The target was a MarR family winged helix-turn-helix transcriptional regulator from Brachybacterium.

Target sequence: MPPDEPAAPRVPRMDPVHARAWRALVTVGQQLPARLDAQLTDDAGIINIEYAILGALAAAPDSTLRMGALAEGSLSSTPRTSKAVTRLQKRGLVERTSCAGDGRAINVHLTREGLRTYLRATPPHIELARDTILGDLSDEELTTLAGLLERVTDRLDDH

Starting minibinder, 86 residues: MDEDLKELAKDVAKVIKLFFPDDDLFKKFKEAINSGDIEELIAIAREFYKKFEKVDGSTGTATSRIVKKLLELLLEELEEEEEEEE

The predicted pose of the binder on its target:
Amino acid sequence: MPPDEPAAPRVPRMDPVHARAWRALVTVGQQLPARLDAQLTDDAGIINIEYAILGALAAAPDSTLRMGALAEGSLSSTPRTSKAVTRLQKRGLVERTSCAGDGRAINVHLTREGLRTYLRATPPHIELARDTILGDLSDEELTTLAGLLERVTDRLDDH
Amino acid sequence: MDEDLKELAKDVAKVIKLFFPDDDLFKKFKEAINSGDIEELIAIAREFYKKFEKVDGSTGTATSRIVKKLLELLLEELEEEEEEEE
């Protein structure tokens, strides 16, 4: 095939402004989870989805959520969430229980060791976010960034 | 005082500071951690728990629930350590 572009197909293009913004968004979406996993593994032996699950449970009344609510709170699919819950359960950080009066519903409960693990992970996790990832941005830049990203996520949520 | 318990207290203090960054109790809390003064740590942790009850009010905010659970964990561990020293 010649390197001289043959007659262009009907393929959409992005102008340079949109292409730059798109590449930035995709790059953060790929690099941020990897960086968070590395920190959480080093500091607490867990990965980001596990941290999100422990945090959702820690915030919940009685430290308990149904599996479906947990998947929503962790921004993950139910299969991924269930697999992560199984890993956490094997380590004694959460427990599965059946709901009273409904044998098909599964509750997930945060154990004492799960809360300690979440506590151990959280101070260095906050330091990473505050001091390294966001550390060079002013309050005005952070406010603008948050507003822009919220608009993007609103469009992802079936808009 | 157990080194693991000291680290737990330090980590709890970092989380609580987000809500009460200028409270004089943090100086006392840090001094009590360094000295291993379990009775003083228990007293200060109970004072922070009361402060979070006032902030929480009736809404049950997620952040307030997490902090209260952390304080309960710290208090339980400190009280167990105090009993073992007898």
């Amino acid at each position: 095939m010649p390197p001289d572009e043959p007659a262009a197909p009907r393929v959409p293009r992005m102008d340079p402004v949109h292409a730059r913004a798109w590449r930035a968004l995709v790059t953060v979406g790929q690099q941020l989870p990897a960086r968070l996993d590395a920190q959480l593994t080093d500091d607490a032996g867990i990965i980001n989805i596990e941290y999100a699950i422990l945090g959702a449970l820690a915030a919940a009344p009685d430290s308990t959520l149904r599996m479906g609510a947990l998947a929503e709170g962790s921004l993950s699919s139910t299969p991924r969430t269930s697999k992560a819950v199984t890993r956490l359960q094997k380590r004694g950080l959460v427990e599965r229980t059946s709901c009273a009066g409904d044998g098909r519903a599964i509750n997930v409960h945060l154990t004492r060791e799960g809360l300690r693990t979440y506590l151990r992970a959280t101070p260095p996790h906050i330091e990473l976010a505050r001091d390294t990832i966001l550390g060079d941005l002013s309050d005005e830049e952070l406010t603008t960034l948050a507003g822009l990203l919220e608009r993007v996520t609103d469009r992802l949520d079936d808009h | 005082m157990d080194e693991d318990l000291k680290e737990l207290a330090k980590d709890v203090a970092k989380v609580i500071k987000l809500f009460f960054p200028d409270d004089d109790l943090f100086k006392k809390f840090k001094e009590a951690i360094n000295s291993g003064d379990i009775e003083e740590l228990i007293a200060i942790a109970r004072e922070f728990y009361k402060k979070f009850e006032k902030v929480d009010g009736s809404t049950g905010t997620a952040t307030s629930r997490i902090v209260k659970k952390l304080l309960e964990l710290l208090l339980e561990e400190l009280e167990e350590e105090e009993e073992e020293e007898e």

All structures and binding effects described here were computed, and confirming them would take experiments.

## Step 1: L8→M + E77→D

The binder's L8, on helix 1, only grazed target R116 and L119, while its E77, on helix 4, formed salt bridges with target R112 and R116. After L8→M + E77→D, the predicted affinity was higher. M8 settled against L119, and D77 kept both bridges. The flexible methionine may have fitted the surface better, though this step alone could not separate the two substitutions. The pair became the baseline.

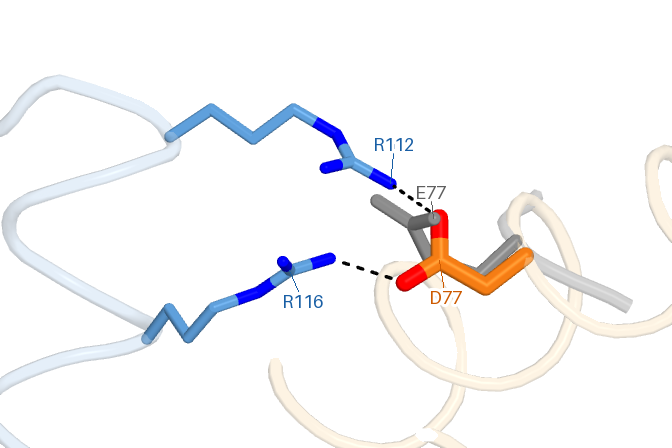
E77→D beside target R112 and R116, with the old side chain in gray, the new one in orange and target residues in blue. Dashes in these pictures mark polar contacts in a single prediction; the text goes by what most predictions agree on, which may be fewer bonds.

## Step 2: D11→N

On binder helix 1, D11 lay against target L119 and P123. Modelled engagement of the target intensified with D11→N. Asparagine kept the same partners, and binder V15 gained contact with target T122. A neutral amide was probably easier than a charged carboxylate to hold against these nonpolar residues. N11 joined the baseline.

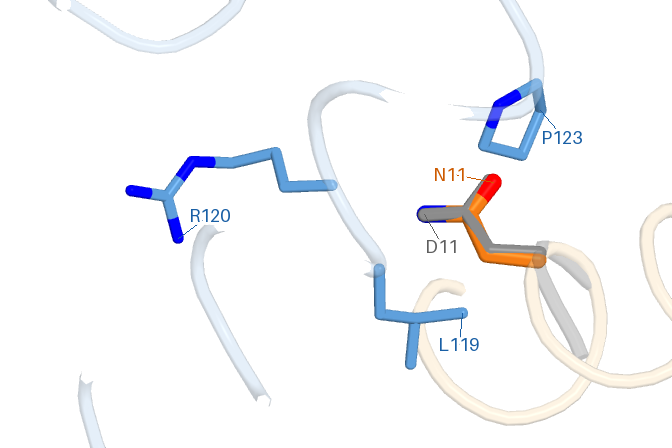
D11→N with target L119, R120 and P123.

## Step 3: L18→A + K68→L

Binder L18, on helix 1, rested on target I126, whereas K68, on helix 4, had no lasting contact with the target. L18→A + K68→L was predicted to leave the binder holding on about as tightly. The small alanine only brushed target I126 and R130, and L68 found no partner. The leucine contact at position 18 apparently contributed little. Neither substitution was kept.

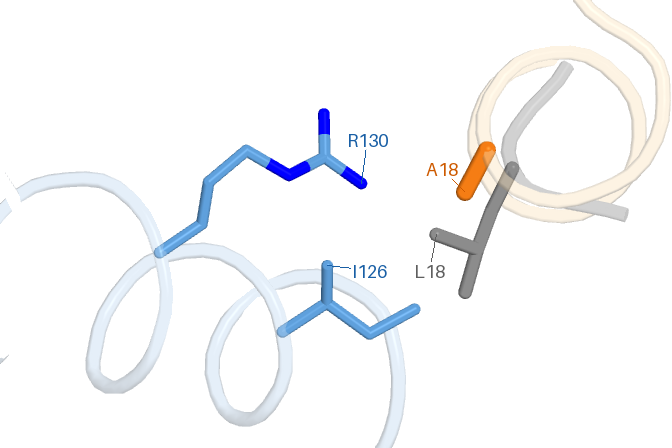
L18→A near target I126 and R130.

## Step 4: D77→E

This substitution restored the binder's original glutamate where D77 had been bridging target R112 and R116. On the prediction, I'd call D77→E neutral for binding. Both salt bridges survived, so charge seemed to matter more than length here. That also pointed to M8 as the likely source of the gain in step 1. The baseline retained D77.

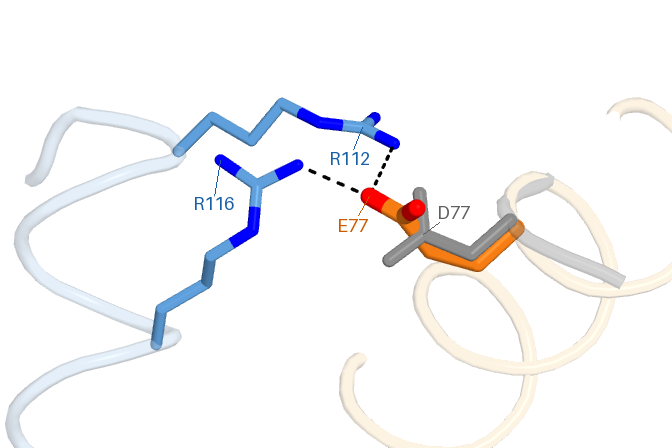
D77→E facing target R112 and R116.

## Step 5: L70→V

L70, on binder helix 4, nestled against target L115 and L119. The computed binding verdict for L70→V was steady. Valine reached both leucines despite being a carbon shorter, which suggested that a smaller hydrophobic residue could do much the same job. The baseline did not change.

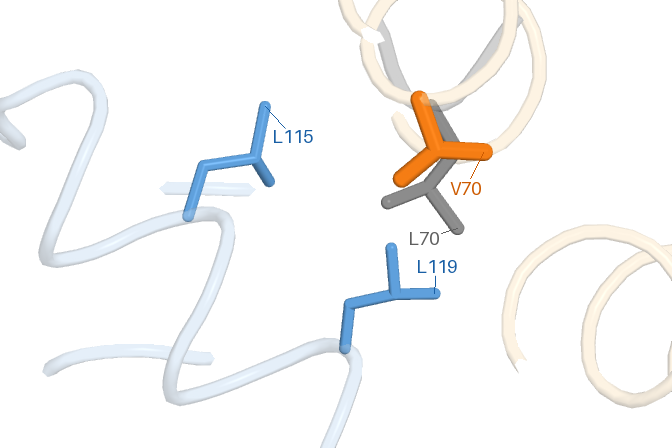
L70→V against target L115 and L119.

## Step 6: K14→R + L18→M

On helix 1, binder K14 touched target P123 and formed a salt bridge with E127, while binder L18 met target I126. After K14→R + L18→M, the estimated affinity was about the same. R14 kept the proline contact but lost the bridge, and M18 spread across P123, I126 and E127. The loss and gain may have cancelled, or both may have been minor. The pair was set aside.

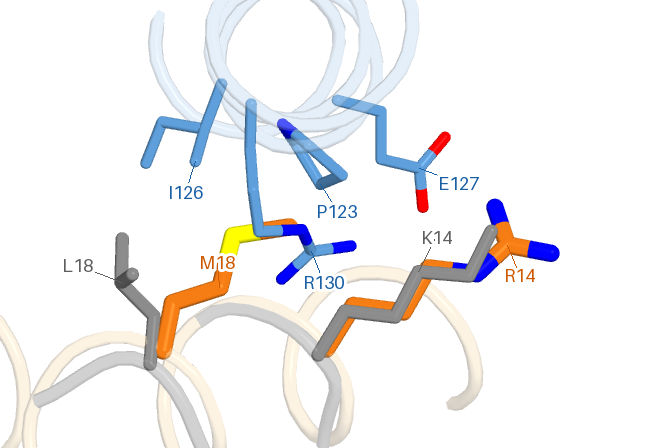
K14→R + L18→M with target P123, I126, E127 and R130.

## Step 7: M8→D + D77→E

In the baseline, M8 leaned on target L119, and D77 paired with target R112 and R116. Predicted engagement by the M8→D + D77→E variant persisted essentially unchanged.

D8 contacted L119 and R116 and formed salt bridges with target R116 and R120. E77 bridged only R116, while binder E80 picked up R112. Elsewhere, binder K14 lost its bridge to target E127, and binder V15 left target T122. The new charge pairs seemed to make up for what was lost without adding more, and the baseline stood.

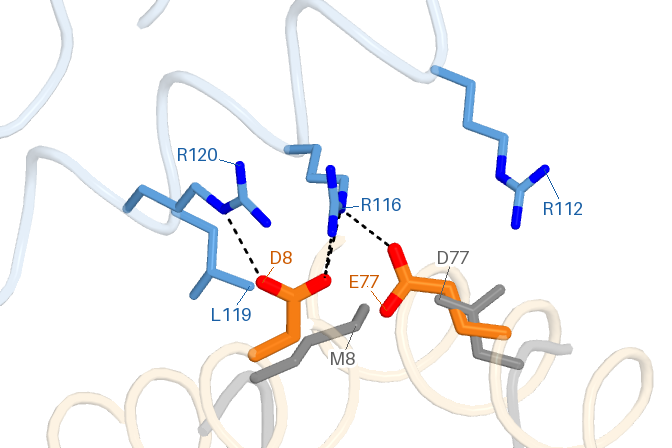
M8→D + D77→E among target R112, R116, L119 and R120.

## Step 8: K69→I

From helix 4, binder K69 hydrogen-bonded to the backbone of target A58 and A60, and also to target S63. K69→I was predicted to leave the binder attached less tightly. Isoleucine touched target L115 but made none of those bonds. Lysine's amino group can donate hydrogen bonds to oxygens exposed where a helix gives way to a loop, and a hydrophobic contact was probably a poor replacement. K69 stayed.

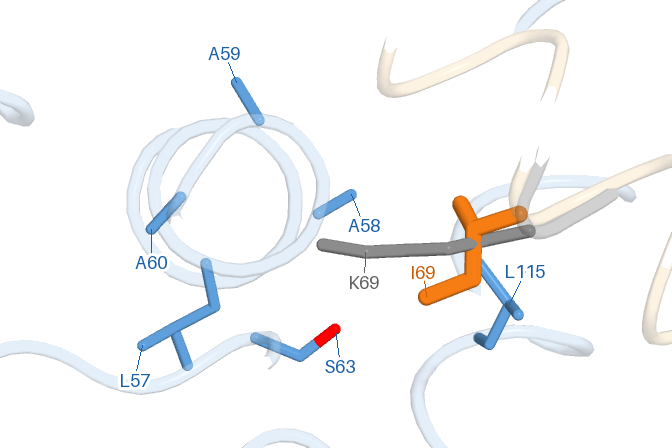
K69→I with target A58, A60, S63 and L115 among the surrounding residues.

## Step 9: N11→F + K14→H

Binder N11 sat against target L119 and P123, and binder K14 shared P123 while bridging to target E127. Going by the prediction, I'd call N11→F + K14→H a heavy loser for binding. The variant could not be placed reliably on the target, leaving no new contacts to interpret. A bulky ring at position 11 or the loss of lysine's reach and charge could have been responsible. Both substitutions were dropped.

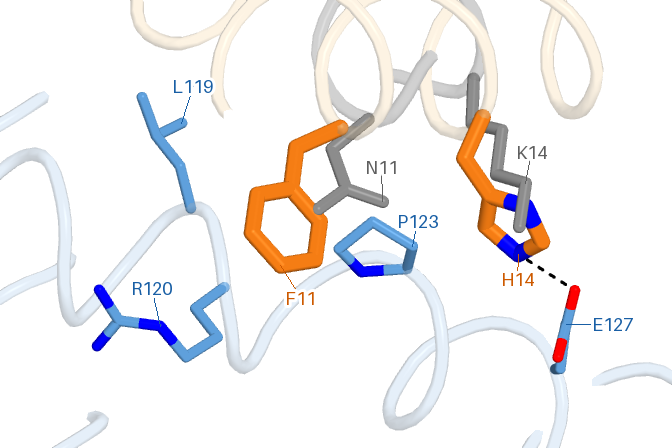
N11→F + K14→H with target L119, R120, P123 and E127.

## Step 10: G57→L + L70→W

G57, in a binder loop, skimmed target P61, and binder L70 contacted target L115 and L119. The modelled binding verdict for G57→L + L70→W was steady.

The new leucine rested on P61. W70 reached target L115, Y118, L119 and T122 and hydrogen-bonded to the L115 backbone, while binder V15 lost its contact with T122. There was evidently room for a large ring, but the added contacts brought no clear benefit. Neither substitution was carried forward.

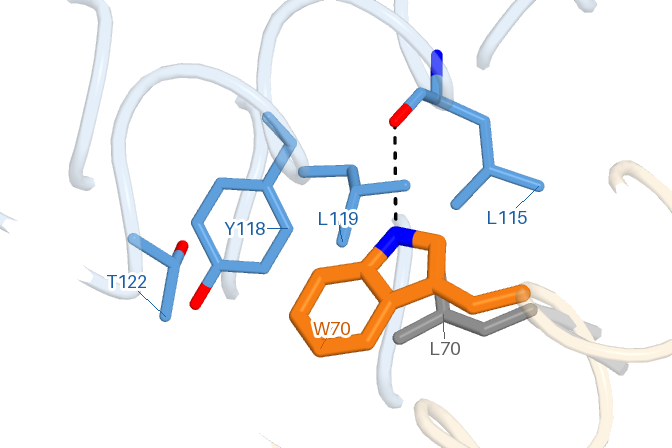
L70→W beside target L115, Y118, L119 and T122.

## Step 11: K14→R + L73→W

Binder L73, on helix 4, was tucked among target R112, L115 and R116, and binder K14 met target P123 and E127. After K14→R + L73→W, the predicted affinity was far lower.

R14 lost the E127 bridge, and W73 traded R116 for target T111. Binder L18 and F19 gained contacts around target P123, I126 and R130, but binder N11 left P123, and K69 lost its bonds to the backbone of target A58 and A60. Since R14 had been tolerated in step 6, tryptophan's bulk was the likelier cause, although it was not tested alone. The baseline was retained.

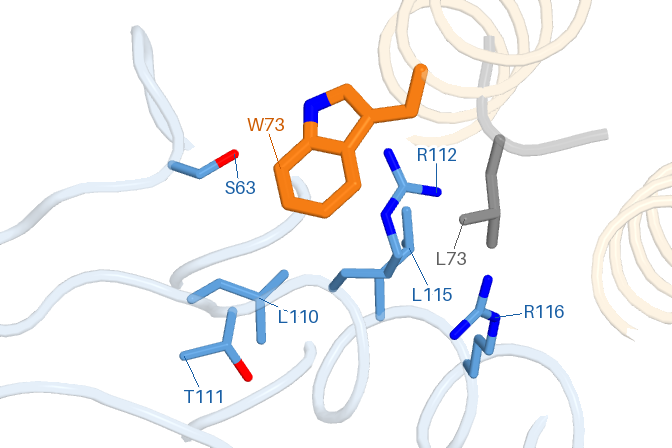
L73→W amid target residues including T111, R112, L115 and R116.

## Step 12: K69→V + L73→I

Binder K69 supplied hydrogen bonds to target A58, A60 and S63, and one helical turn away, L73 met target R112, L115 and R116. Computed engagement by the K69→V + L73→I variant waned sharply. No trustworthy bound arrangement emerged. Valine's side chain cannot make lysine's hydrogen bonds, and both new residues branch near the backbone, which helices tend to disfavor. Either effect could have contributed, and the pair was discarded.

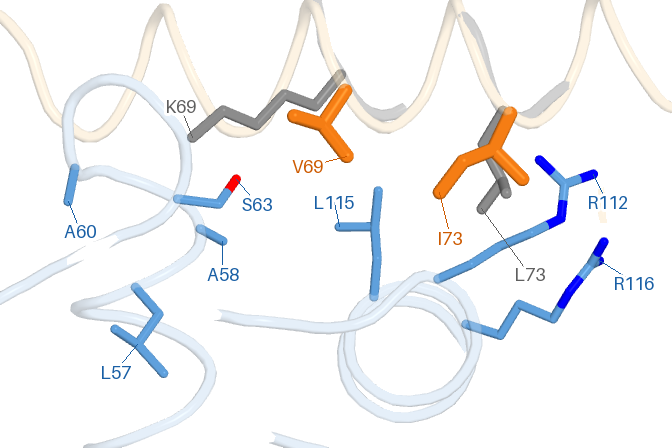
K69→V + L73→I laid onto the earlier design's pose, near target A58, A60, S63, R112, L115 and R116.

## Step 13: G57→D + I66→T

Binder I66, on helix 4, covered target A58 and A59, while binder G57 lightly touched target P61. G57→D + I66→T was expected to leave the binder gripping far less tightly.

The binder shifted, with T66 hydrogen-bonding to target Y118 and D57 finding no stable partner. Binder L18 gained target E127, but binder R65, K14 and V15 lost their links to target A59, E127 and T122, respectively. A polar threonine may have suited the alanine patch poorly, though the added charge at position 57 could not be ruled out. Neither was kept.

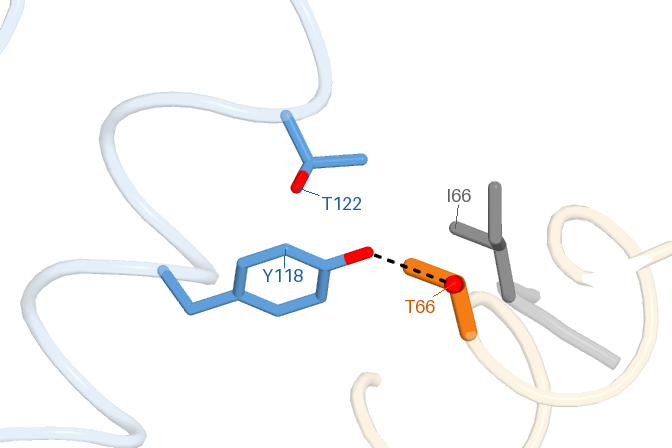
I66→T near target Y118 and T122, with the old binder laid onto the new pose.

## Step 14: L70→F + D77→E

Binder L70 lay on target L115 and L119, and binder D77 bridged target R112 and R116. As predicted, I'd call L70→F + D77→E a winner for binding.

F70 kept both leucines and added target Y118, while E77 held both bridges. Binder M8 moved from L119 to R116, binder K69 and L18 gained target L115 and R130, respectively, and binder V15 lost target T122. Because D77→E alone had been neutral, phenylalanine probably supplied the gain. Tryptophan had also reached Y118 without a benefit, so the smaller ring may simply have fitted more comfortably. Both substitutions entered the baseline.

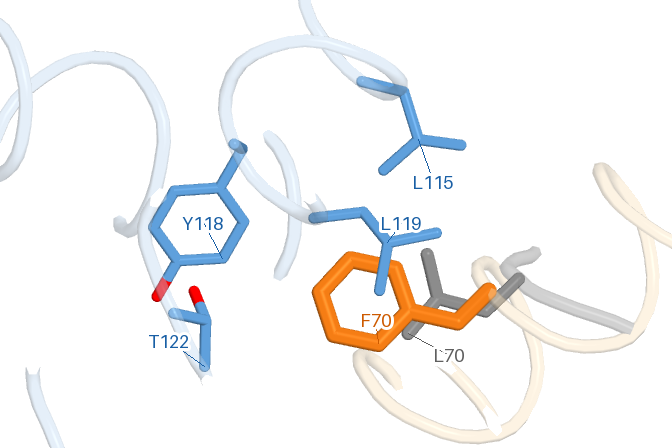
L70→F with target L115, Y118, L119 and T122.

## Step 15: V15→T

V15, on binder helix 1, pressed against target P123. The predicted binding verdict for V15→T was steady. Threonine made only glancing contact with target L119, T122 and P123. Binder L18 exchanged target R130 for P123 and E127, and binder F19 reached target I126, so the neighbors may have compensated. V15 remained in the baseline.

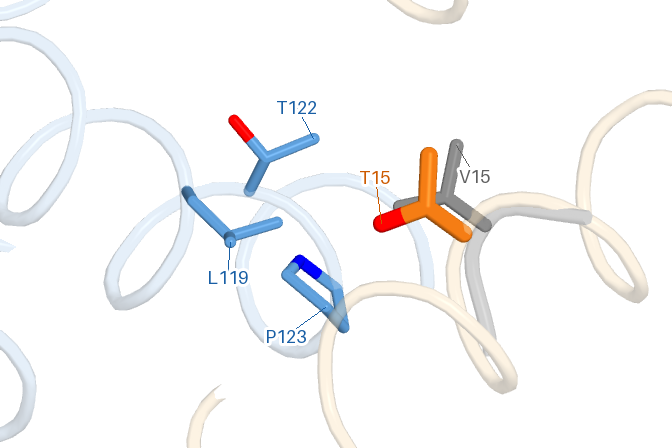
V15→T near target L119, T122 and P123.

## Step 16: E84→A

Binder E84, near the end of helix 4, had no persistent partner on the target. After E84→A, the computed affinity was about the same. Alanine had no partner either, as expected for a position outside the interface. The substitution was not adopted.

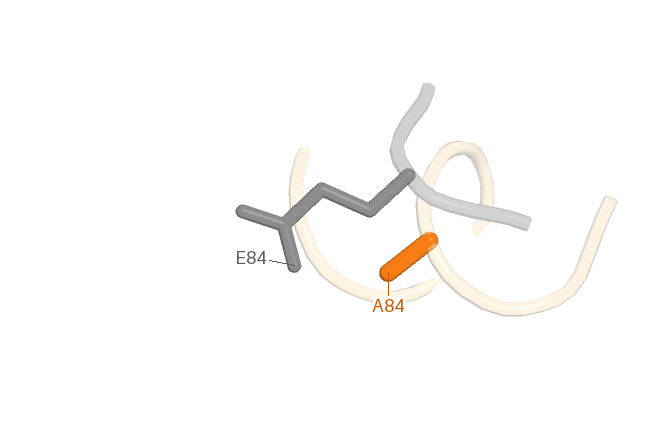
E84→A, with no target residue close enough to be drawn.

## Step 17: K69→E + E76→P

Binder K69 hydrogen-bonded to target A58, A60 and S63 and lay against A58 and L115. Farther along helix 4, binder E76 just reached target R112. Modelled engagement by the K69→E + E76→P variant waned steeply.

E69 kept only a contact with A58, and P76 had no regular partner. The binder shifted, bringing its D4 to target R112 and R116 and its E7 to R116, while its N11 left target P123 and its I66 left target A58 and A59. Glutamate cannot donate lysine's hydrogen bonds, and proline disrupts helices, so either could have done the damage. The baseline stood.

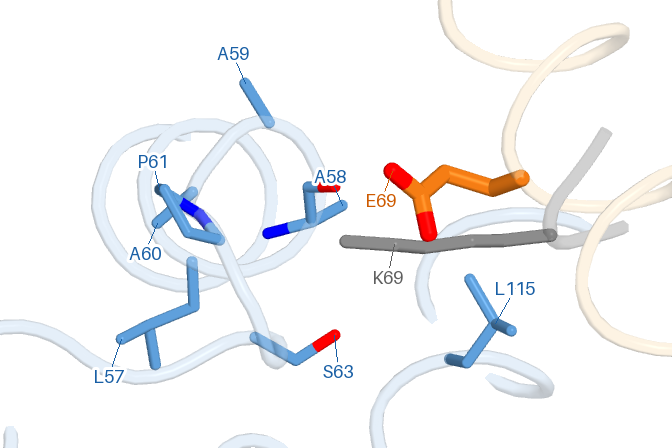
K69→E near target A58, A60, S63, L115 and their neighbors.

## Step 18: N11→V + E77→D

Binder N11 contacted target L119 and P123, and binder E77 paired with target R112 and R116. N11→V + E77→D was predicted to leave the binder bound far less tightly.

Both new residues kept those partners, though binder L18 lost target R130 and binder E80 lost its bridge to R112. These changes did not readily explain so large a drop. The acid swap had been neutral in step 4, which cast suspicion on valine, but that was before F70 arrived. The pair was rejected.

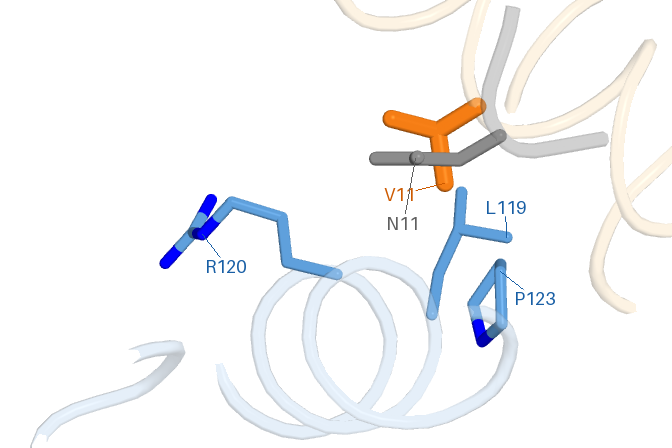
N11→V with target L119, R120 and P123.

## The resulting design

The best design carried L8→M + D11→N + L70→F, with position 77 back at its original glutamate. It was predicted to bind far better than the starting design, with a confidently modelled interface.

Final sequence: MDEDLKEMAKNVAKVIKLFFPDDDLFKKFKEAINSGDIEELIAIAREFYKKFEKVDGSTGTATSRIVKKFLELLLEELEEEEEEEE

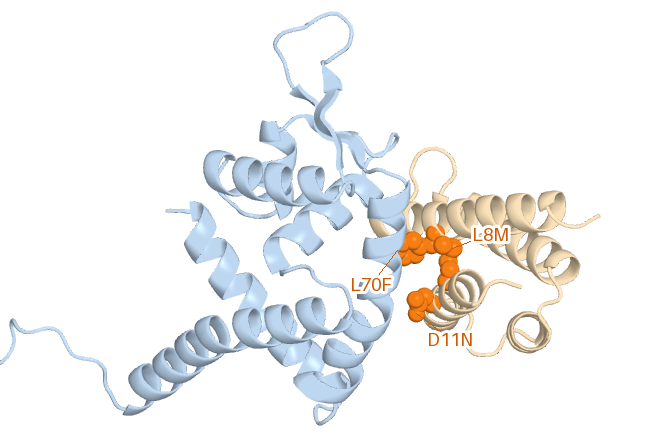
The whole final complex, with the target in pale blue, the binder in pale orange and side chains that differ from the start as orange spheres.

## What this target wants

On binder helix 4, the predictions favored lysine at 69 for hydrogen bonds to target A58, A60 and S63, with binder R65 and I66 holding the neighboring patch around target A59. They favored phenylalanine at 70 against target L115, Y118 and L119, leucine at 73, and an acid at 77 facing target R112 and R116.

On helix 1, they favored neutral asparagine at 11 against target L119 and P123, and methionine at 8, where aspartate was also tolerated. Binder positions 15, 18, 68 and 84 accepted the substitutions tried.

The clearest thing to avoid was replacing K69, since every variant that did so had weaker predicted binding. Phenylalanine or valine at 11, histidine at 14, aspartate at 57, threonine at 66, tryptophan or isoleucine at 73 and proline at 76 also warranted caution, although each was tested only as part of a pair.